The target was the AAA domain-containing protein from Novosphingobium sp. CF614.

Target sequence: MNSLTRERIDKKRWRTLGKAVRQQARAIDATPNERNAIERALAALMLACEMRSYREARSAPGPIIFDRGIPDVVGYLRLCGLPIPAPALRAAEQRRYANRVFIAPPWPAIFEQDAERKQTLAEAEATFHAMVDVYCGLGYELVALPLVPVAERARFVREQIAA

Starting minibinder: MFFRRFRNFRSRRISIGGDLVLEFRDPGTLKVVVDGEVFVVPLPSDNEEVLELIYEIVIKYFS

The two are predicted to dock like this:
């Protein structure tokens, strides 16, 4: 077991599951209120995963690197135009990560390969801006990751932490 | 698109790791208890397809 504790489902799997669930909601002709309930349920489950991951990291020896955090759920709710429950705000305010937060901007060259990816880029940019707003509003210092492959981004982060 | 029926089920409680409880409650709520916080999500109690979809989310994330 490496020193990083992860939930069973990562951020990419959340997006894949969310997309499939929303497609099924459209297929059953869910009303706007029903779709909002589905989105709130997804958000509550995301929050539960992040709070458990945070708690587990506190009890583990050594440094832990998170792919996402509790404030990401707040950003998700804002992006959906949904109210943020008081317990979610409380969780984001009380359960603090290291003040320096590494954030990955969308990489336009990857998204500009076809028309479907152009729409995905717009969604990625909206997501990025929502997350920037939330983390800054909570007082974190944001450090943009360089637009390089994943392995090199991981090296960048390790070097920044060691410095 | 096949959905499993949410039948004979007015309440279902799932406990994970002793610190996470997910509970479908009558009339139509999802209660999430985690690390000392309680989140209550209202669900449309008159739409079994929506309830089944939300239940599938729970199973997919926690199974």
């Amino acid at each position: 077991m490496n020193s990083l504790t992860r939930e069973r489902i990562d951020k990419k799997r959340w997006r894949t599951l969310g997309k499939a669930v929303r497609q099924q909601a459209r297929a059953i002709d869910a009303t706007p209120n029903e779709r909002n309930a589905i989105e709130r349920a997804l958000a509550a489950l995301m929050l539960a995963c992040e709070m458990r991951s945070y708690r587990e990291a506190r009890s583990a020896p050594g440094p832990i690197i998170f792919d996402r955090g509790i404030p990401d759920v707040v950003g998700y709710l804002r992006l959906c135009g949904l109210p943020i429950p008081a317990p979610a705000l409380r969780a984001a305010e009380q359960r603090r990560y290291a003040n320096r937060v590494f954030i990955a901007p969308p990489w336009p060259a990857i998204f500009e390969q076809d028309a479907e990816r152009k729409q995905t880029l717009a969604e990625a940019e909206a997501t990025f801006h929502a997350m920037v707003d939330v983390y800054c509003g909570l007082g974190y210092e944001l450090v943009a990751l360089p637009l390089v492959p994943v392995a090199e981004r991981a090296r960048f982060v390790r070097e920044q932490i060691a410095a | 698109m096949f959905f499993r029926r949410f039948r004979n089920f007015r309440s279902r409680r799932i406990s994970i790791g002793g610190d996470l409880v997910l509970e479908f409650r009558d009339p139509g709520t999802l209660k999430v208890v985690v690390d000392g916080e309680v989140f209550v999500v209202p669900l449309p109690s008159d739409n079994e397809e929506v309830l089944e979809l939300i239940y599938e989310i729970v199973i997919k994330y926690f199974s």

All structures and binding changes here were computed predictions, not laboratory measurements.

The first variant combined V41W, V50I and Y61E. The binder's strand residue Val41 lay against target Arg40 and Ala41, while on its helix Val50 met target Glu34 and Ile38, and Tyr61 met target Trp14. The predicted effect was neutral, so the starting design remained the parent sequence. In a shifted pose, Trp41 reached target Ala44, Leu77 and Pro85, Ile50 added Ile28, and Glu61 met Leu17 and Leu45. Losses elsewhere, including a salt bridge to target Arg52, may have offset these gains.

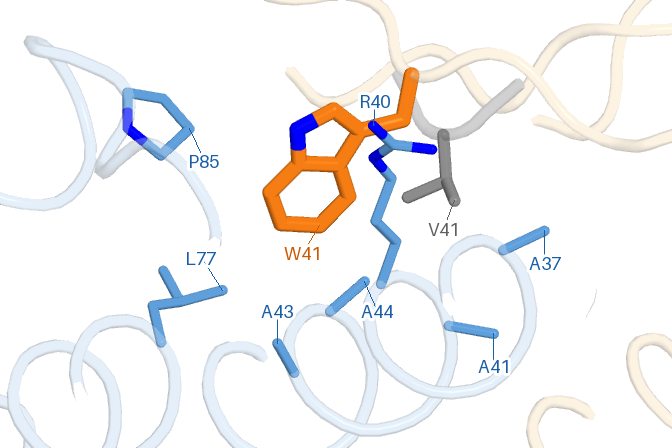
V41W near target Arg40, Ala44 and Pro85, with the old side chain gray, the new one orange and target residues blue. Each close-up shows one of several predicted models, with close polar atoms joined by dashes; the discussion ignores those that don't recur across predictions.

Next came L20D, F39Y, V50H and V58F. Binder Leu20 had touched target Arg52, Phe39 had covered Leu47, Met51, Pro87 and Ala88, and the valines had met Glu34, Ile38 and Leu45. The predicted effect was strongly negative. No reliable pose emerged, possibly because polar groups were costly to bury at these packing positions.

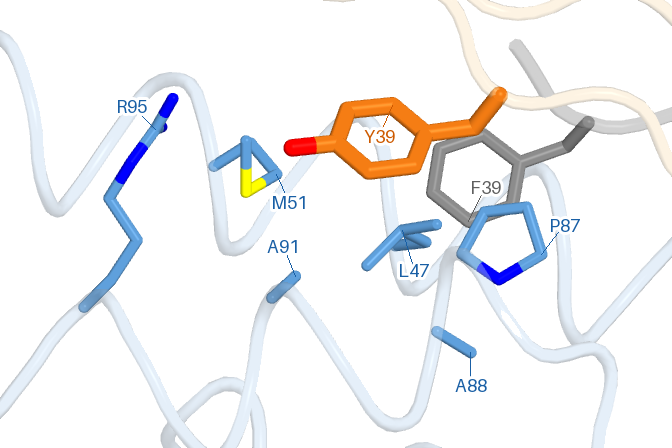
F39Y among target Leu47, Met51, Pro87 and Ala88.

The third variant joined V41W and Y61E to L53I, whose original helix leucine contacted target Val21, Gln24 and Ala25. This had a large negative predicted effect. The binder could not be placed with confidence, leaving no contacts to explain why.

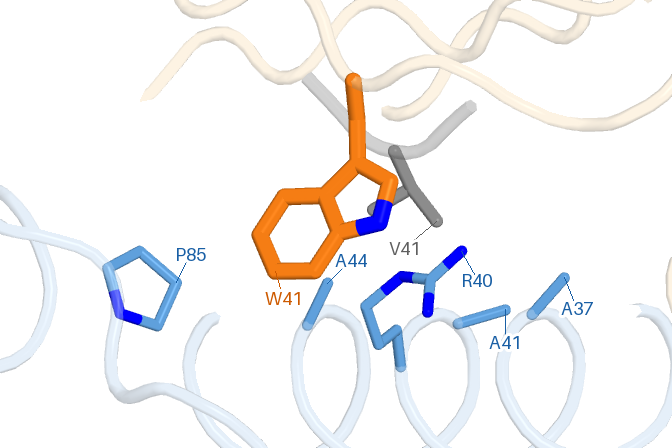
V41W beside target Arg40, Ala41 and Ala44.

V41W was then paired with P42E, replacing a neighboring proline that only grazed target Ala37 and Arg40. The predicted effect was negative. Trp41 spread across target Ala43, Ala44, Leu47 and Pro85, and Glu42 made a backbone hydrogen bond to Arg40. However, binder Glu37 lost target Met51 and its salt bridge to Arg90, which may have outweighed the new packing.

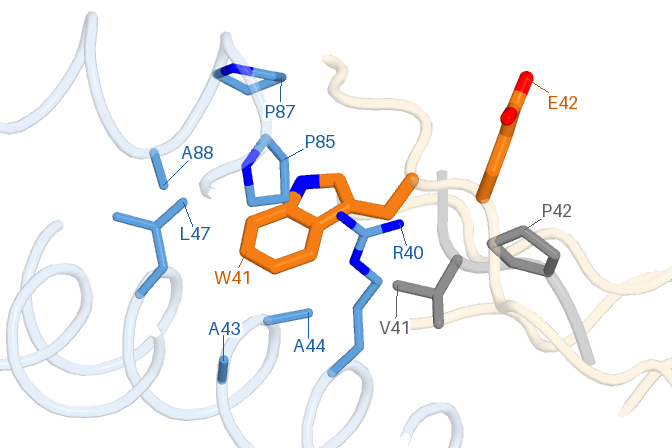
V41W and P42E with target Arg40, Ala44, Leu47 and Pro85.

E49L, V50L, E56D and I57P all fell in the binder's helix. Glu49 had touched target Ile28, Val50 had met Glu34 and Ile38, Glu56 had no lasting partner, and Ile57 had rested on Val21, Leu42 and Leu45. The prediction was strongly negative, with no dependable pose. Proline lacks the backbone NH that a helix needs, making it a plausible but unproven cause.

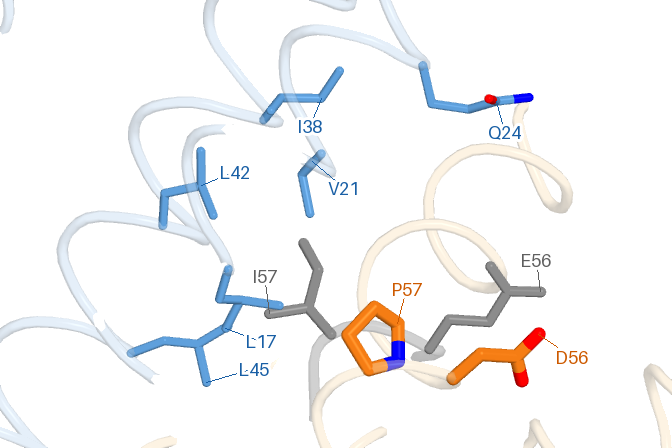
I57P and E56D near target Val21, Leu42 and Leu45.

Another variant carried L20I, L53I, I57A and V58I. Binder Leu20 had leaned on target Arg52, while the three helix residues covered a surface including target Val21, Gln24 and Leu45. The predicted effect was positive, and this became the parent sequence. Ile20 added target Ala48, Ile53 met Gln24 and Ile28, Ala57 touched Leu17, and Ile58 only brushed Leu45. The reshaped nonpolar face may have seated better, though no single mutation could be credited.

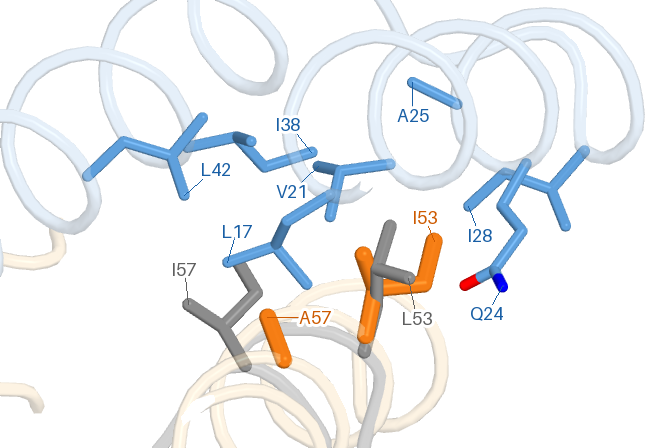
L53I and I57A facing target Leu17, Val21, Gln24 and Ile28.

D19N, I20M, S45T and A57S followed. Binder Asp19 had formed salt bridges with target Arg52 and Arg55 while lying near the like-charged Glu56. Ile20 had touched target Ala48 and Arg52, Ala57 had met Leu17, and Ser45 had no steady partner. The prediction was essentially unchanged, and the parent sequence stayed. Asn19 gave up the salt bridges and Ser57 made little contact, but Met20 kept its packing and Thr45 gained target Ala37, perhaps an even trade.

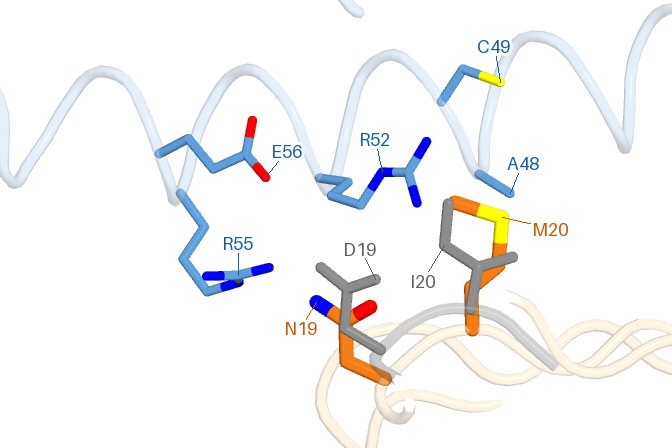
I20M and D19N beside target Ala48, Arg52, Arg55 and Glu56.

L30E, E49Q and I54F altered binder Leu30, which touched target Ala41, Glu49, which touched Ile28, and Ile54, which touched Ile38 and Ala41. A strongly negative effect was predicted, without a trustworthy pose. A charge and a bulky ring may have been poorly accommodated around target Ala41.

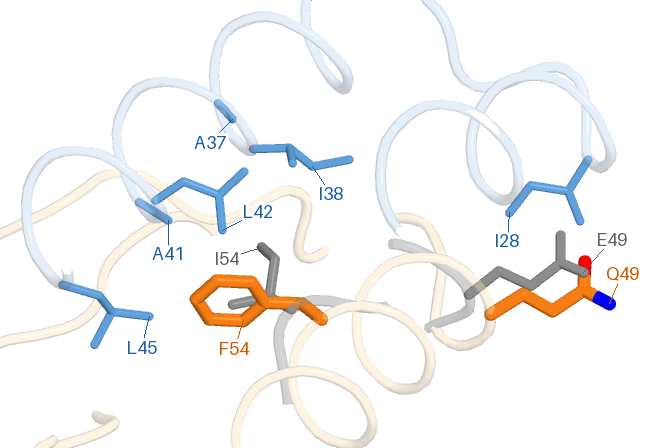
I54F and E49Q with target Ile28, Ile38 and Ala41.

P44G and V50I changed a binder loop proline resting on target Ala37 and the valine against target Glu34 and Ile38. The predicted effect was strongly negative, and the pose was uncertain. Since V50I had been tolerated in the first variant, a loop loosened by glycine seemed the likelier cause, although the backgrounds differed.

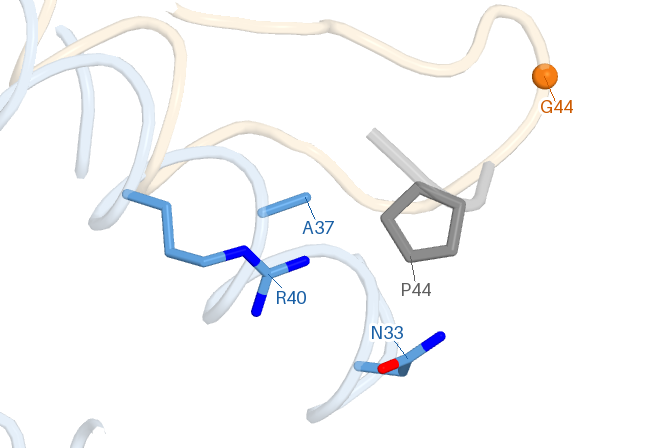
P44G near target Asn33, Ala37 and Arg40.

The next mutations were V41Y, E49L, V50S and S63K. Binder Val41 had touched target Arg40, Glu49 had met Ile28, Val50 had met Glu34 and Ile38, and Ser63 had a backbone hydrogen bond to Arg13. The prediction came out sharply negative. Tyr41 reached target Ala44 and Pro85, and Leu49 and Ser50 kept the old partners, but Lys63 had none. That loss, or a polar serine against target Ile38, could have contributed.

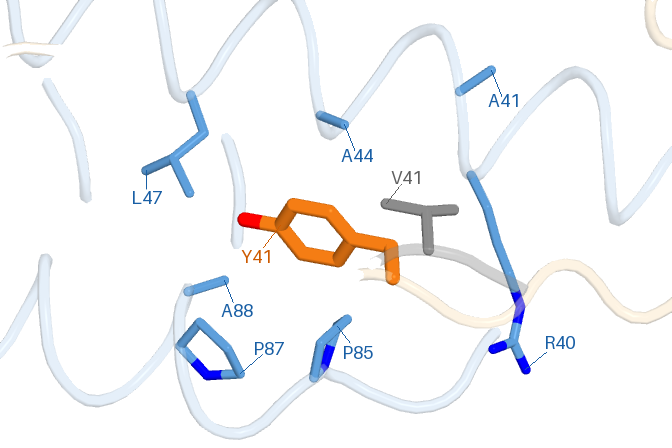
V41Y among target Arg40, Ala44 and Pro85.

V41W was also tried with N47S, replacing the valine on target Arg40 and a loop asparagine hydrogen-bonded to target Glu34. The predicted effect was positive, and both mutations entered the parent sequence. Ser47 kept that bond, while Trp41 hydrogen-bonded to the target's Arg40 backbone and covered Ala43, Ala44, Leu47, Pro85 and Ala88. An indole offers both a broad nonpolar face and an NH donor, which probably suited this patch. Its earlier showings suggested that any benefit depended on the accompanying residues.

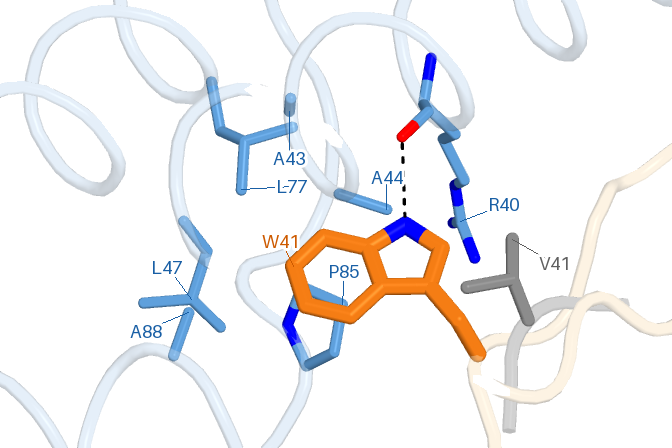
V41W with target Arg40, Ala43, Ala44, Leu47, Pro85 and Ala88.

D19F, L22N and E37Y all lay in the binder's sheet. Asp19 had paired with target Arg52 and Arg55, Leu22 had skimmed Leu45, and Glu37 had paired with Arg95. The predicted effect was large and negative. No convincing pose was found, plausibly because two acids facing target arginines were gone.

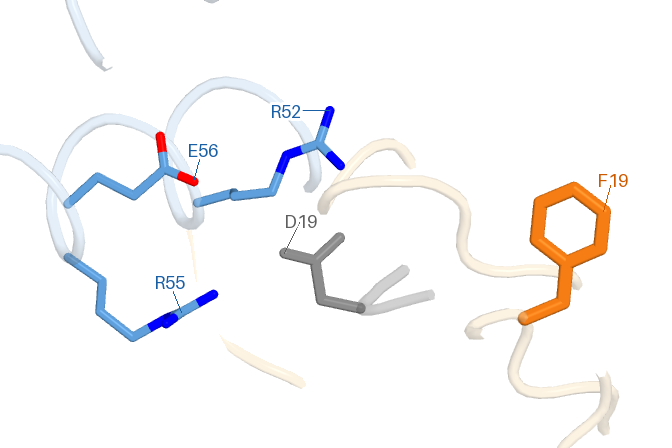
D19F beside target Arg52, Arg55 and Glu56.

Then came I20D, V32Y and P42Y. Binder Ile20 had sat against target Ala48, Cys49 and Arg52, while Val32 lightly touched Ala44 and Ala48, and Pro42 grazed Arg40. This was strongly negative in the prediction. Tyr32 packed against those alanines and Tyr42 made a backbone hydrogen bond to target Arg40. Asp20 paired with target Arg55, but binder Asp19 lost both salt bridges, suggesting that the new acid displaced its neighbor while sacrificing nonpolar packing.

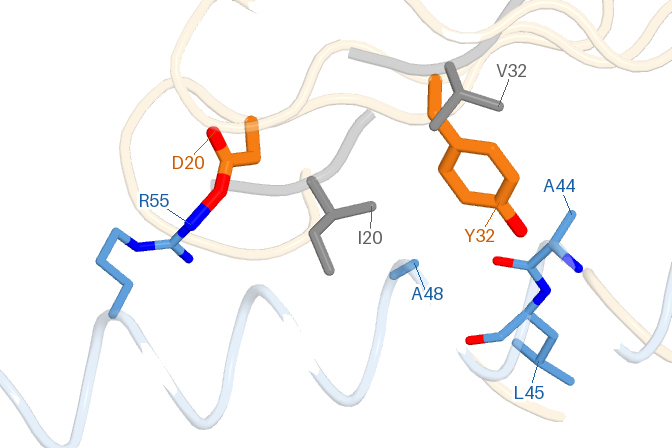
I20D and V32Y near target Ala44, Ala48 and Arg55.

P44D, I59R and Y61E were tested together. Binder Pro44 now lay on target Arg40, Ile59 had no regular contact, and Tyr61 touched Thr16, Leu17 and Ala20. A positive predicted effect made this the new parent sequence. Asp44 formed a salt bridge with target Arg40 and a backbone hydrogen bond to Asn33. Glu61 kept target Thr16 and Leu17 and added a backbone hydrogen bond to Arg13, while Arg59 found no steady partner. The added polar bonds may have helped, but their contributions were not separated.

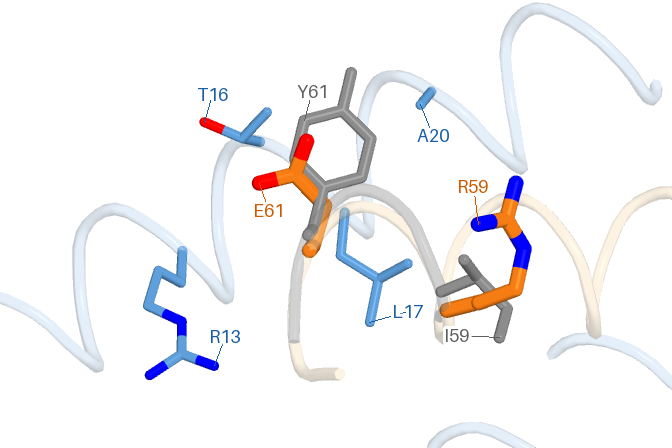
Y61E and I59R with target Arg13, Thr16, Leu17 and Ala20.

D35N and I58T replaced a binder loop aspartate paired with target Arg55 and Arg95, and a helix isoleucine now against target Leu17 and Leu45. The predicted effect was strongly negative. The binder adopted a different pose, with Asn35 just brushing target Gln24 and Thr58 grazing Ala37 and Ala41. Removing a charged anchor and a hydrophobic one together probably undermined the earlier placement.

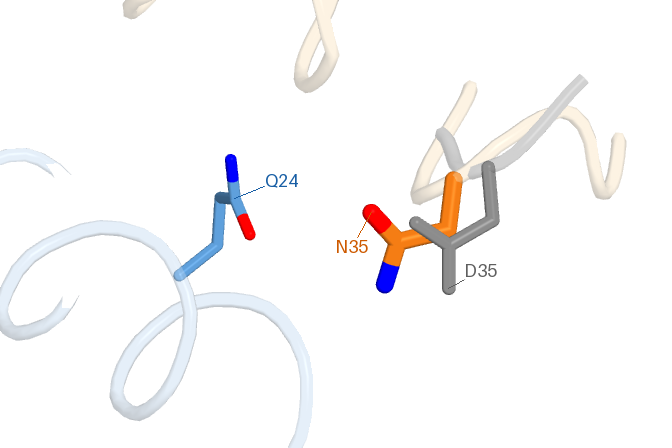
D35N and target Gln24.

I16V and A57F changed binder Ile16, which had a backbone hydrogen bond to target Arg52, and Ala57, which scarcely reached target Leu17 and Val21. The predicted effect was negative. Val16 kept the bond and Phe57 met target Ala20, Val21 and Gln24, but nearby binder residues lost contact with target Leu45, Thr16 and Trp14. The large ring may have propped the helix away from the surface.

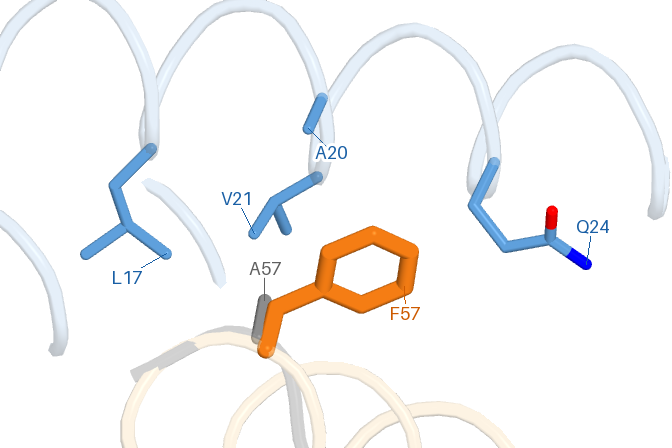
A57F facing target Leu17, Ala20, Val21 and Gln24.

The best design overall carried L20I, V41W, P44D, N47S, L53I, I57A, V58I, I59R and Y61E, with a strongly positive predicted effect relative to the start.

Final sequence: MFFRRFRNFRSRRISIGGDIVLEFRDPGTLKVVVDGEVFVWPLDSDSEEVLEIIYEAIRKEFS

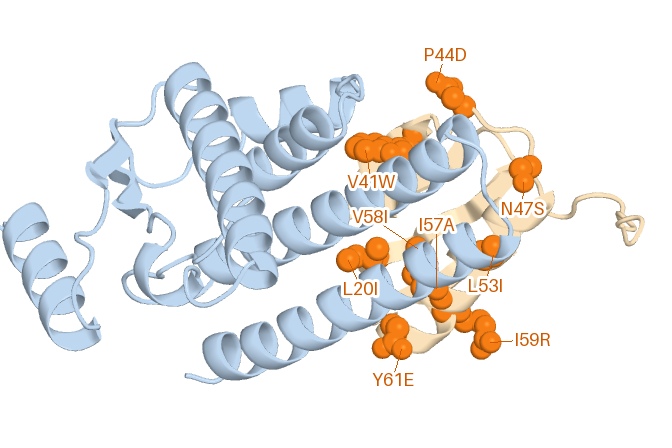
The final complex, with the target pale blue, the binder pale orange and side chains that differ from the start as orange spheres.

The predictions favored a binder with nonpolar packing bordered by acids facing the target's arginines. Binder Asp19 paired with target Arg52 and Arg55, Asp35 with Arg55 and Arg95, Glu37 with Arg95, and Asp44 with Arg40. On the sheet, they favored a nonpolar residue at binder position 20 against target Ala48, Val34 and Phe39 around target Met51, and, in a suitable background, Trp41 between target Ala44 and Pro85. A hydrogen-bonding side chain at binder position 47 suited target Glu34.

Along the binder's helix, the favored pattern was aliphatic residues at 50, 53, 54 and 58 against target Ile28, Ile38 and Leu45, a small residue at 57, and Phe62 against target Trp14 and Leu17. The predictions argued against polar residues at binder positions 20, 30, 50 and 58, glycine at 44, proline or a large ring at 57, and removal of the acids at 35 and 37. Every variant carried several mutations, so these preferences remained inferences from combinations.